Designing a minibinder for a bacterial acyl-CoA thioesterase

A tryptophan lies on an exposed strand of the target, a bacterial acyl-CoA thioesterase, beside a run of mostly hydrophobic residues. The 67-residue starting binder lays one of its own strands along that stretch. All structures and binding outcomes here are computed, not measured.

Target sequence: MSAMRYQLLGHHETPVRVRFGEVDPYGYLWHGHALAHCETARADLARRFGLAAGDMLDTGMILPMVEAVCLWKNSAYDDEALRVQCSLLRPSLPAPFLVFVYRTVRESNGQEVFRGRTRQLFMHRDGRLLTRLPDEIRQRLGTLWDYLHGCPVWDDGEQLVQSLTRLGDYDVRRSD

Starting binder: MSKWIPIAFKVGEYIVIFWFLRSMSDEELEELLRLIEKQLKKGSPEAEELLSLYREAIEEVKKIKKQ

Each trial makes one substitution in the incumbent, the best binder so far, and is judged against it.

Binder I15 pairs its backbone with target C70 and leans on target W72. What is I15->T likely to do to binding?

Result: Likely diminish it greatly, with no reliable bound structure emerging. Threonine keeps the branching but is smaller and more polar, so it probably covers the tryptophan poorly.

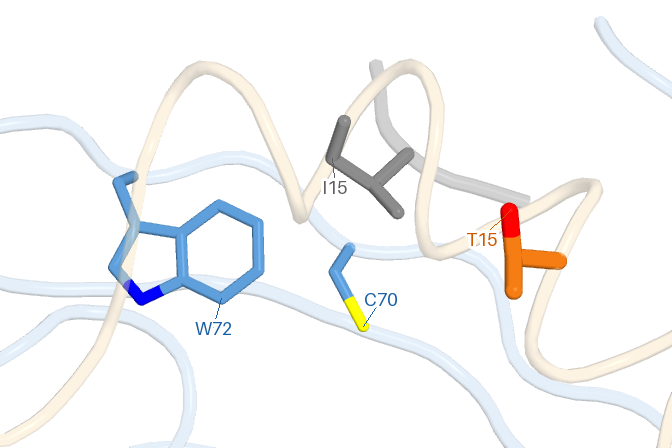
I15->T overlaid on the incumbent's pose by target C70 and W72, with the old side chain gray, the new one orange and target residues blue. Each close-up shows one of several predicted models, with close polar atoms joined by dashes; some don't hold up in repeat predictions, and the text doesn't count them.

Binder F18, on the same strand, rests against target E67. Is F18->Y something I'd regret ordering, going by predicted binding?

Result: Probably; it gets far worse, and the binder has no dependable placement. The only addition is a hydroxyl, which may lack room or a hydrogen-bond partner.

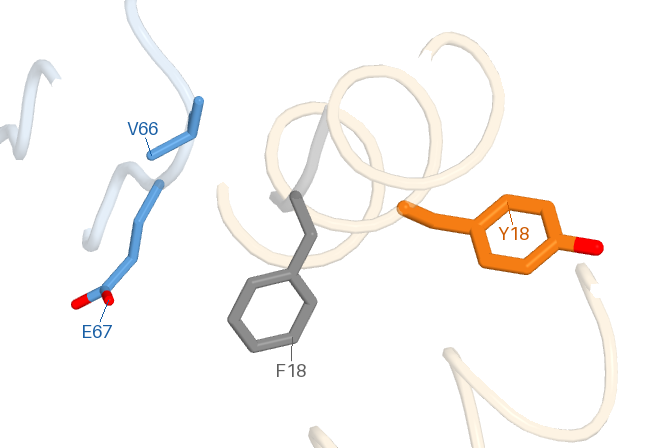
F18->Y overlaid on the incumbent's pose near target V66 and E67.

Binder L35, in the first helix, has no lasting target contact. How does predicted binding shift, if at all, with L35->P?

Result: It shifts sharply downward, leaving no convincing complex. Proline cannot donate a backbone hydrogen bond and probably disrupts the helix.

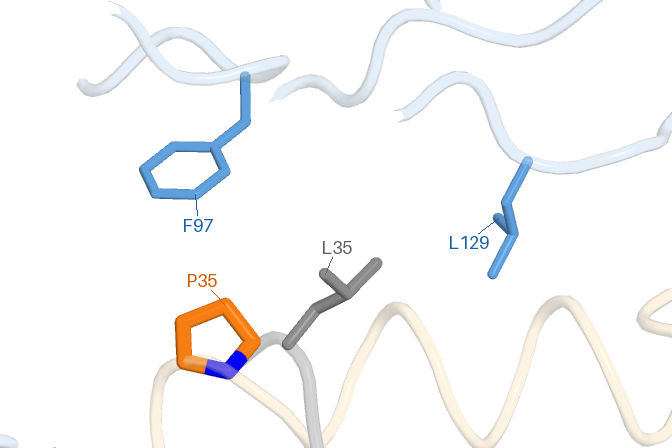
L35->P overlaid on the incumbent's pose near target F97 and L129.

Binder Y14 lies against target V69, L71 and L167 and hydrogen-bonds to the backbone of S163. Does Y14->K reduce the predicted affinity?

Result: No, it raises it, and K14 joins the incumbent. Lysine gives up L167 but keeps the other contacts and adds a hydrogen bond to the target's R166 backbone. Its flexible chain plausibly covers the hydrophobic residues while its amine reaches backbone carbonyls. Elsewhere, binder I17, Q39 and L53 gain contact with target H31, L93 and L167, respectively.

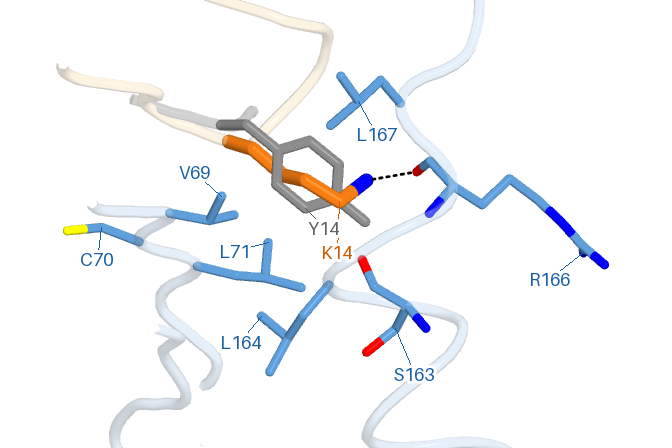
Y14->K with target V69, L71, S163, R166 and L167.

Binder I36, in the first helix, touches target F97 and R119. What is I36->D likely to do to binding?

Result: Likely weaken it greatly. Aspartate forms a salt bridge with R119 but leaves F97, and binder K14, L32 and Q39 lose their respective contacts with target V69, L121 and L93. The ion pair apparently cannot repay the cost of putting a charge in hydrophobic surroundings.

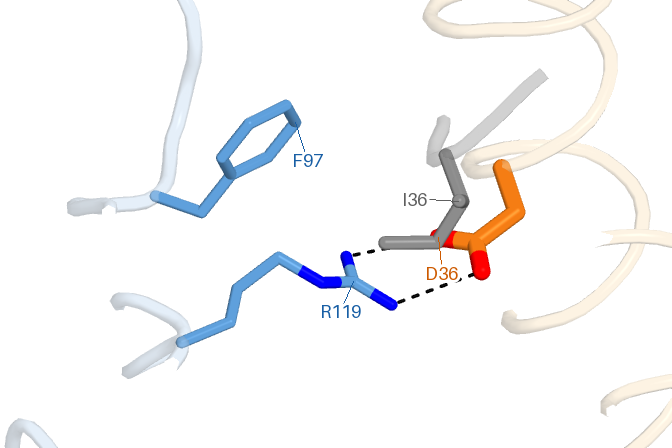
I36->D with target F97 and R119.

Binder Q39 meets target L93, A95 and F97 and hydrogen-bonds to the backbone of P94. Would I regret ordering Q39->Y, on the computed evidence?

Result: No, predicted binding improves, and Y39 joins K14 in the incumbent. Tyrosine keeps the hydrogen bond, A95 and F97, and trades L93 for target M4 and P96. A broad ring with a polar tip seems to suit this hydrophobic patch. The gain comes despite lost contacts from binder L32 to target L121 and binder I36 to target F97, and a lost salt bridge from binder E60 to target R174.

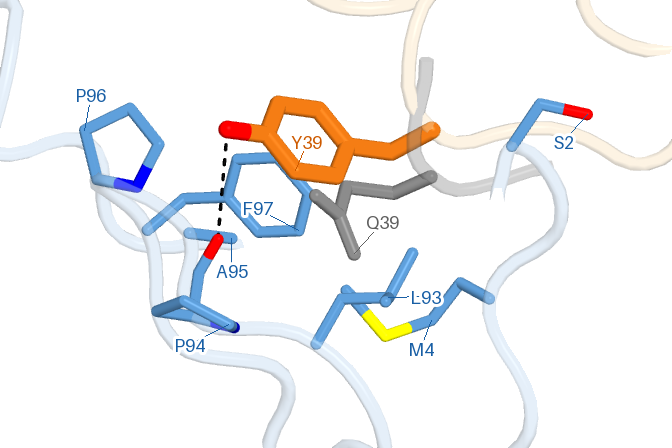
Q39->Y with target M4, L93, P94, A95, P96 and F97.

Binder E60, in the second helix, now only grazes target R174. Which way, if any, does modelled binding move with E60->L?

Result: It hardly moves, and the incumbent stays. Leucine also just brushes R174, while binder E56 gains a hydrogen bond to target Y170. The charge at position 60 appears dispensable.

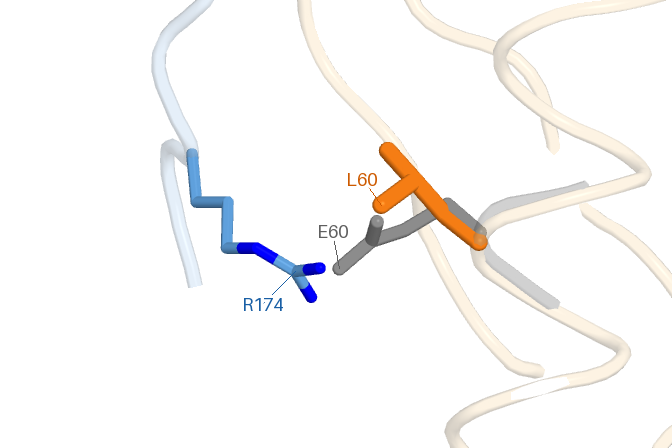
E60->L with target R174.

Binder I64, near the end of that helix, rests on target R174. Does I64->E lower the expected affinity?

Result: No, it leaves it about as is, and I64 is retained. Glutamate makes no steady target contact despite the opposite charge nearby, suggesting that this peripheral position contributes little.

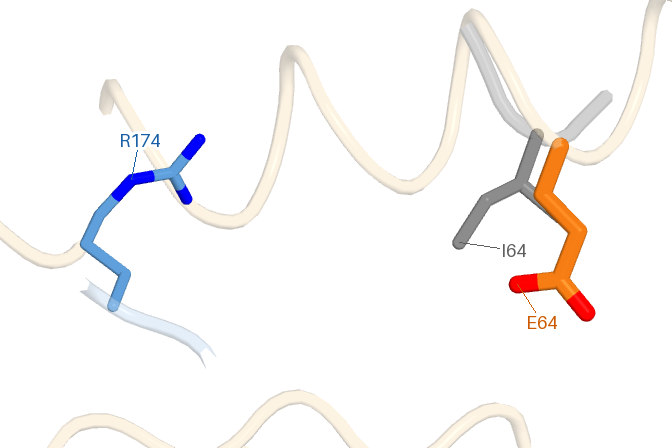
I64->E with target R174.

Binder K14 touches target V69 and L71 and hydrogen-bonds to the S163 and R166 backbones. What is K14->P likely to do to binding?

Result: Likely diminish it severely; no trustworthy binding arrangement is found. Proline lacks the reach and hydrogen-bond donors of both lysine and tyrosine, and may distort the strand.

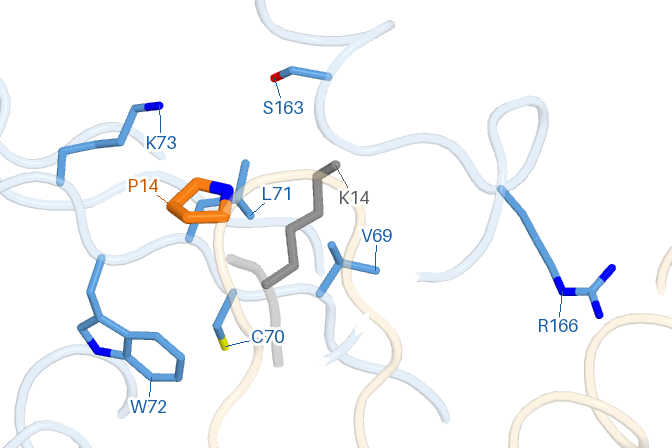
K14->P overlaid on the incumbent's pose near target V69, L71, S163 and R166.

Binder L40 sits in a loop without steady target contact. Is L40->I an order I'd regret, judging by prediction?

Result: Probably; computed binding gets worse. Isoleucine makes only glancing contact with target M4, which does not explain the loss. Branching closer to the backbone might strain the loop.

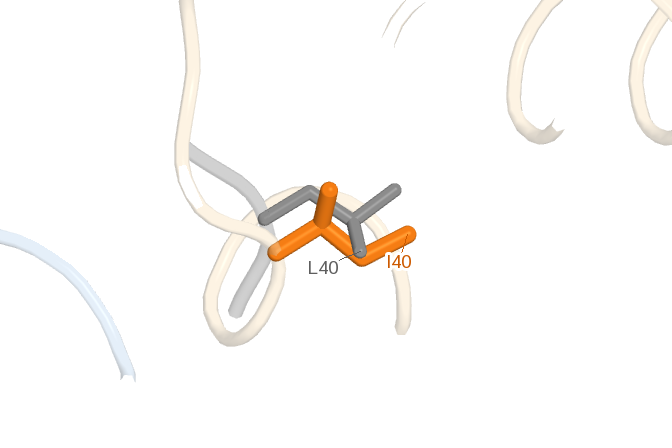
L40->I, with no target residue close enough to be drawn.

Binder E56, in the second helix, skims target Y170 and V172. How does predicted binding shift, if at all, with E56->D?

Result: It doesn't shift appreciably, so E56 stays. The shorter aspartate rests against Y170 and hydrogen-bonds to it, while binder L21 loses touch with target G127. An exposed hydrogen bond may gain little over one to water.

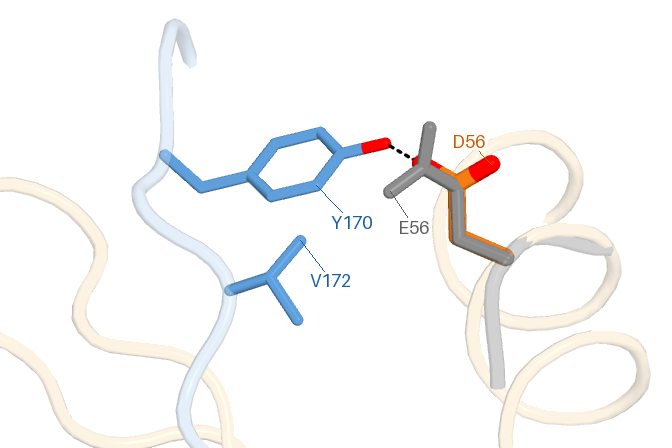
E56->D with target Y170 and V172.

Binder I15 still pairs with target C70 and lies against W72. Does I15->W reduce the modelled affinity?

Result: Yes, by a large margin. Both contacts survive, but the binder shifts position. Its K14 loses the hydrogen bond to target R166, and its I17 and W19 lose side-chain contact with target H31 and V66, respectively. Taken with threonine, this suggests that the position needs a medium-sized hydrophobic residue.

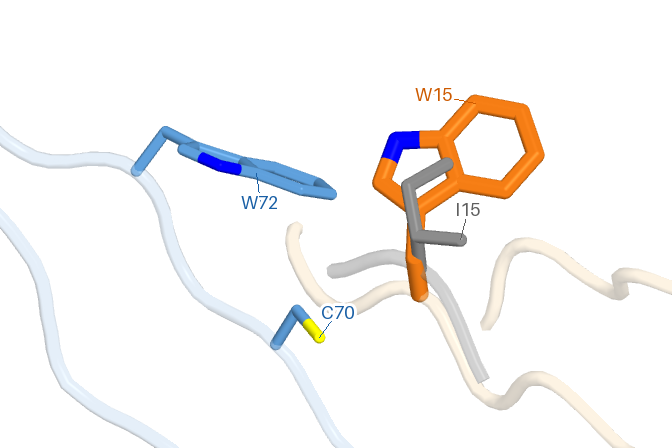
I15->W with target C70 and W72.

Binder V16 sits against target V69. What is V16->K likely to do to binding?

Result: Likely cut it drastically, with no credible docked structure. Valine favors strands and matches its nonpolar partner, whereas lysine probably forces a long, charged chain into a snug space.

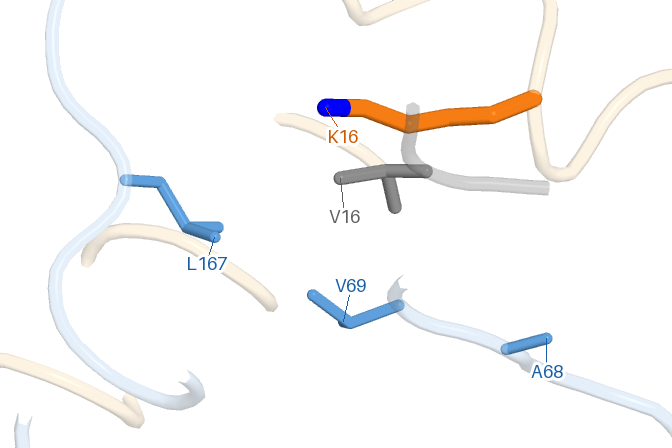
V16->K overlaid on the incumbent's pose near target A68, V69 and L167.

Binder F18 still lies on target E67. Would the predictions make me regret ordering F18->W?

Result: Probably; binding is computed to worsen. Tryptophan keeps the E67 contact and adds a hydrogen bond to it, but binder Y54 loses both its contact and its hydrogen bond with E67, and binder I17 leaves target H31. The larger ring may crowd out Y54.

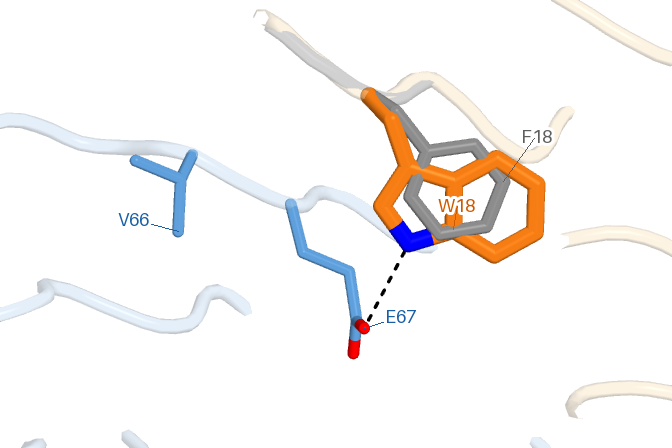
F18->W with target V66 and E67.

If that phenylalanine against target E67 is made smaller, with F18->T, how does predicted binding shift?

Result: It shifts far downward. Threonine scarcely reaches target V66 and E67, and binder I17, L21 and I36 lose target H31, G127 and R119, respectively. With tyrosine and tryptophan also faring worse, the position seems to need both the size and the nonpolar character of phenylalanine.

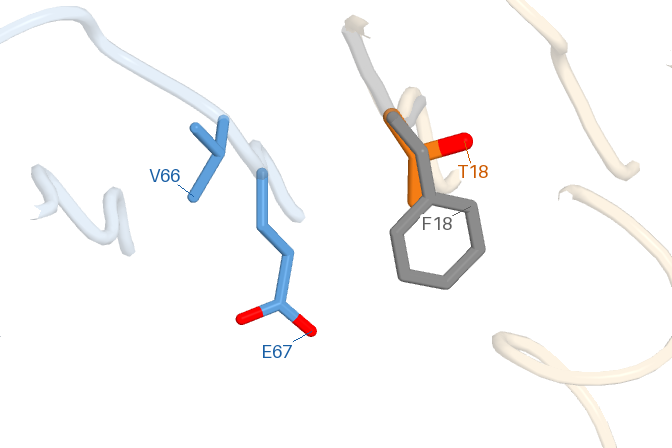
F18->T with target V66 and E67.

Binder E46, in the second helix, touches target T165 and R166. Does E46->S reduce the predicted affinity?

Result: No, it stays about level, and the incumbent is unchanged. Serine keeps T165 and loses R166, while the salt bridge from binder E60 to target R174 returns. Either the changes offset each other or neither matters much.

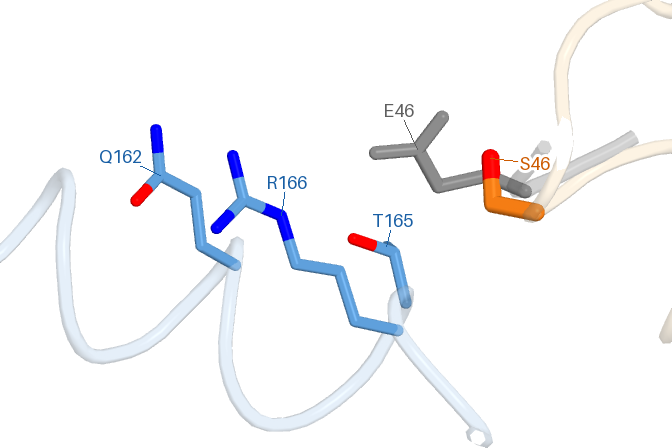
E46->S with target Q162, T165 and R166.

Binder E56 remains in light contact with target Y170 and V172. What is E56->K likely to do to binding?

Result: Likely next to nothing, so it is not adopted. Lysine has no persistent target contact. Since either charge is tolerated, the position probably faces mostly solvent.

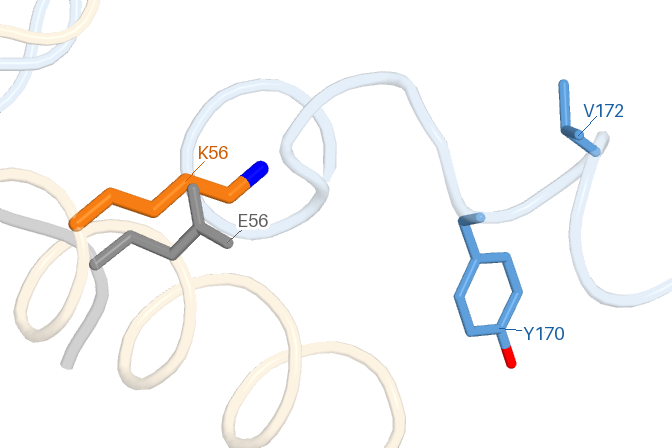
E56->K with target Y170 and V172.

The best design overall carries Y14->K and Q39->Y. It is predicted to bind far better than the starting binder, with a confidently modelled interface.

Final binder: MSKWIPIAFKVGEKIVIFWFLRSMSDEELEELLRLIEKYLKKGSPEAEELLSLYREAIEEVKKIKKQ

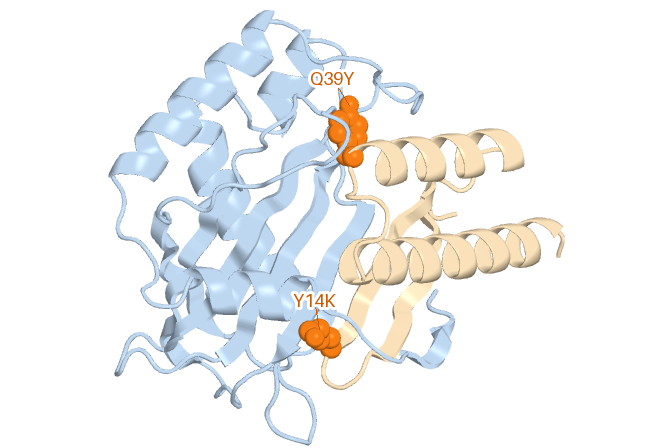
The final complex, with the target pale blue, the binder pale orange and the side chains that differ from the start as orange spheres.

What does this target want? The predictions favor a binder strand whose I15, I17 and W19 pair their backbones with target C70, A68 and V66. Binder A8 and K10 also pair with target R173 and D171, though these were not varied. Along the central strand, the preferred side chains are lysine at 14 to reach the target's S163 and R166 backbones, a medium hydrophobe at 15 against target W72, a small one at 16 against target V69, and phenylalanine at 18 beside target E67. In the first helix, the predictions favor hydrophobic isoleucine at 36 and tyrosine at 39 against the target's P94 to F97 patch, with leucine kept at loop position 40.

They disfavor proline at binder positions 14 and 35, lysine at 16, aspartate at 36, and bulkier or more polar residues at 15 and 18, even when a new hydrogen bond or salt bridge forms. Positions 46, 56, 60 and 64 on the binder's second helix tolerate the substitutions tried, with little predicted gain or loss.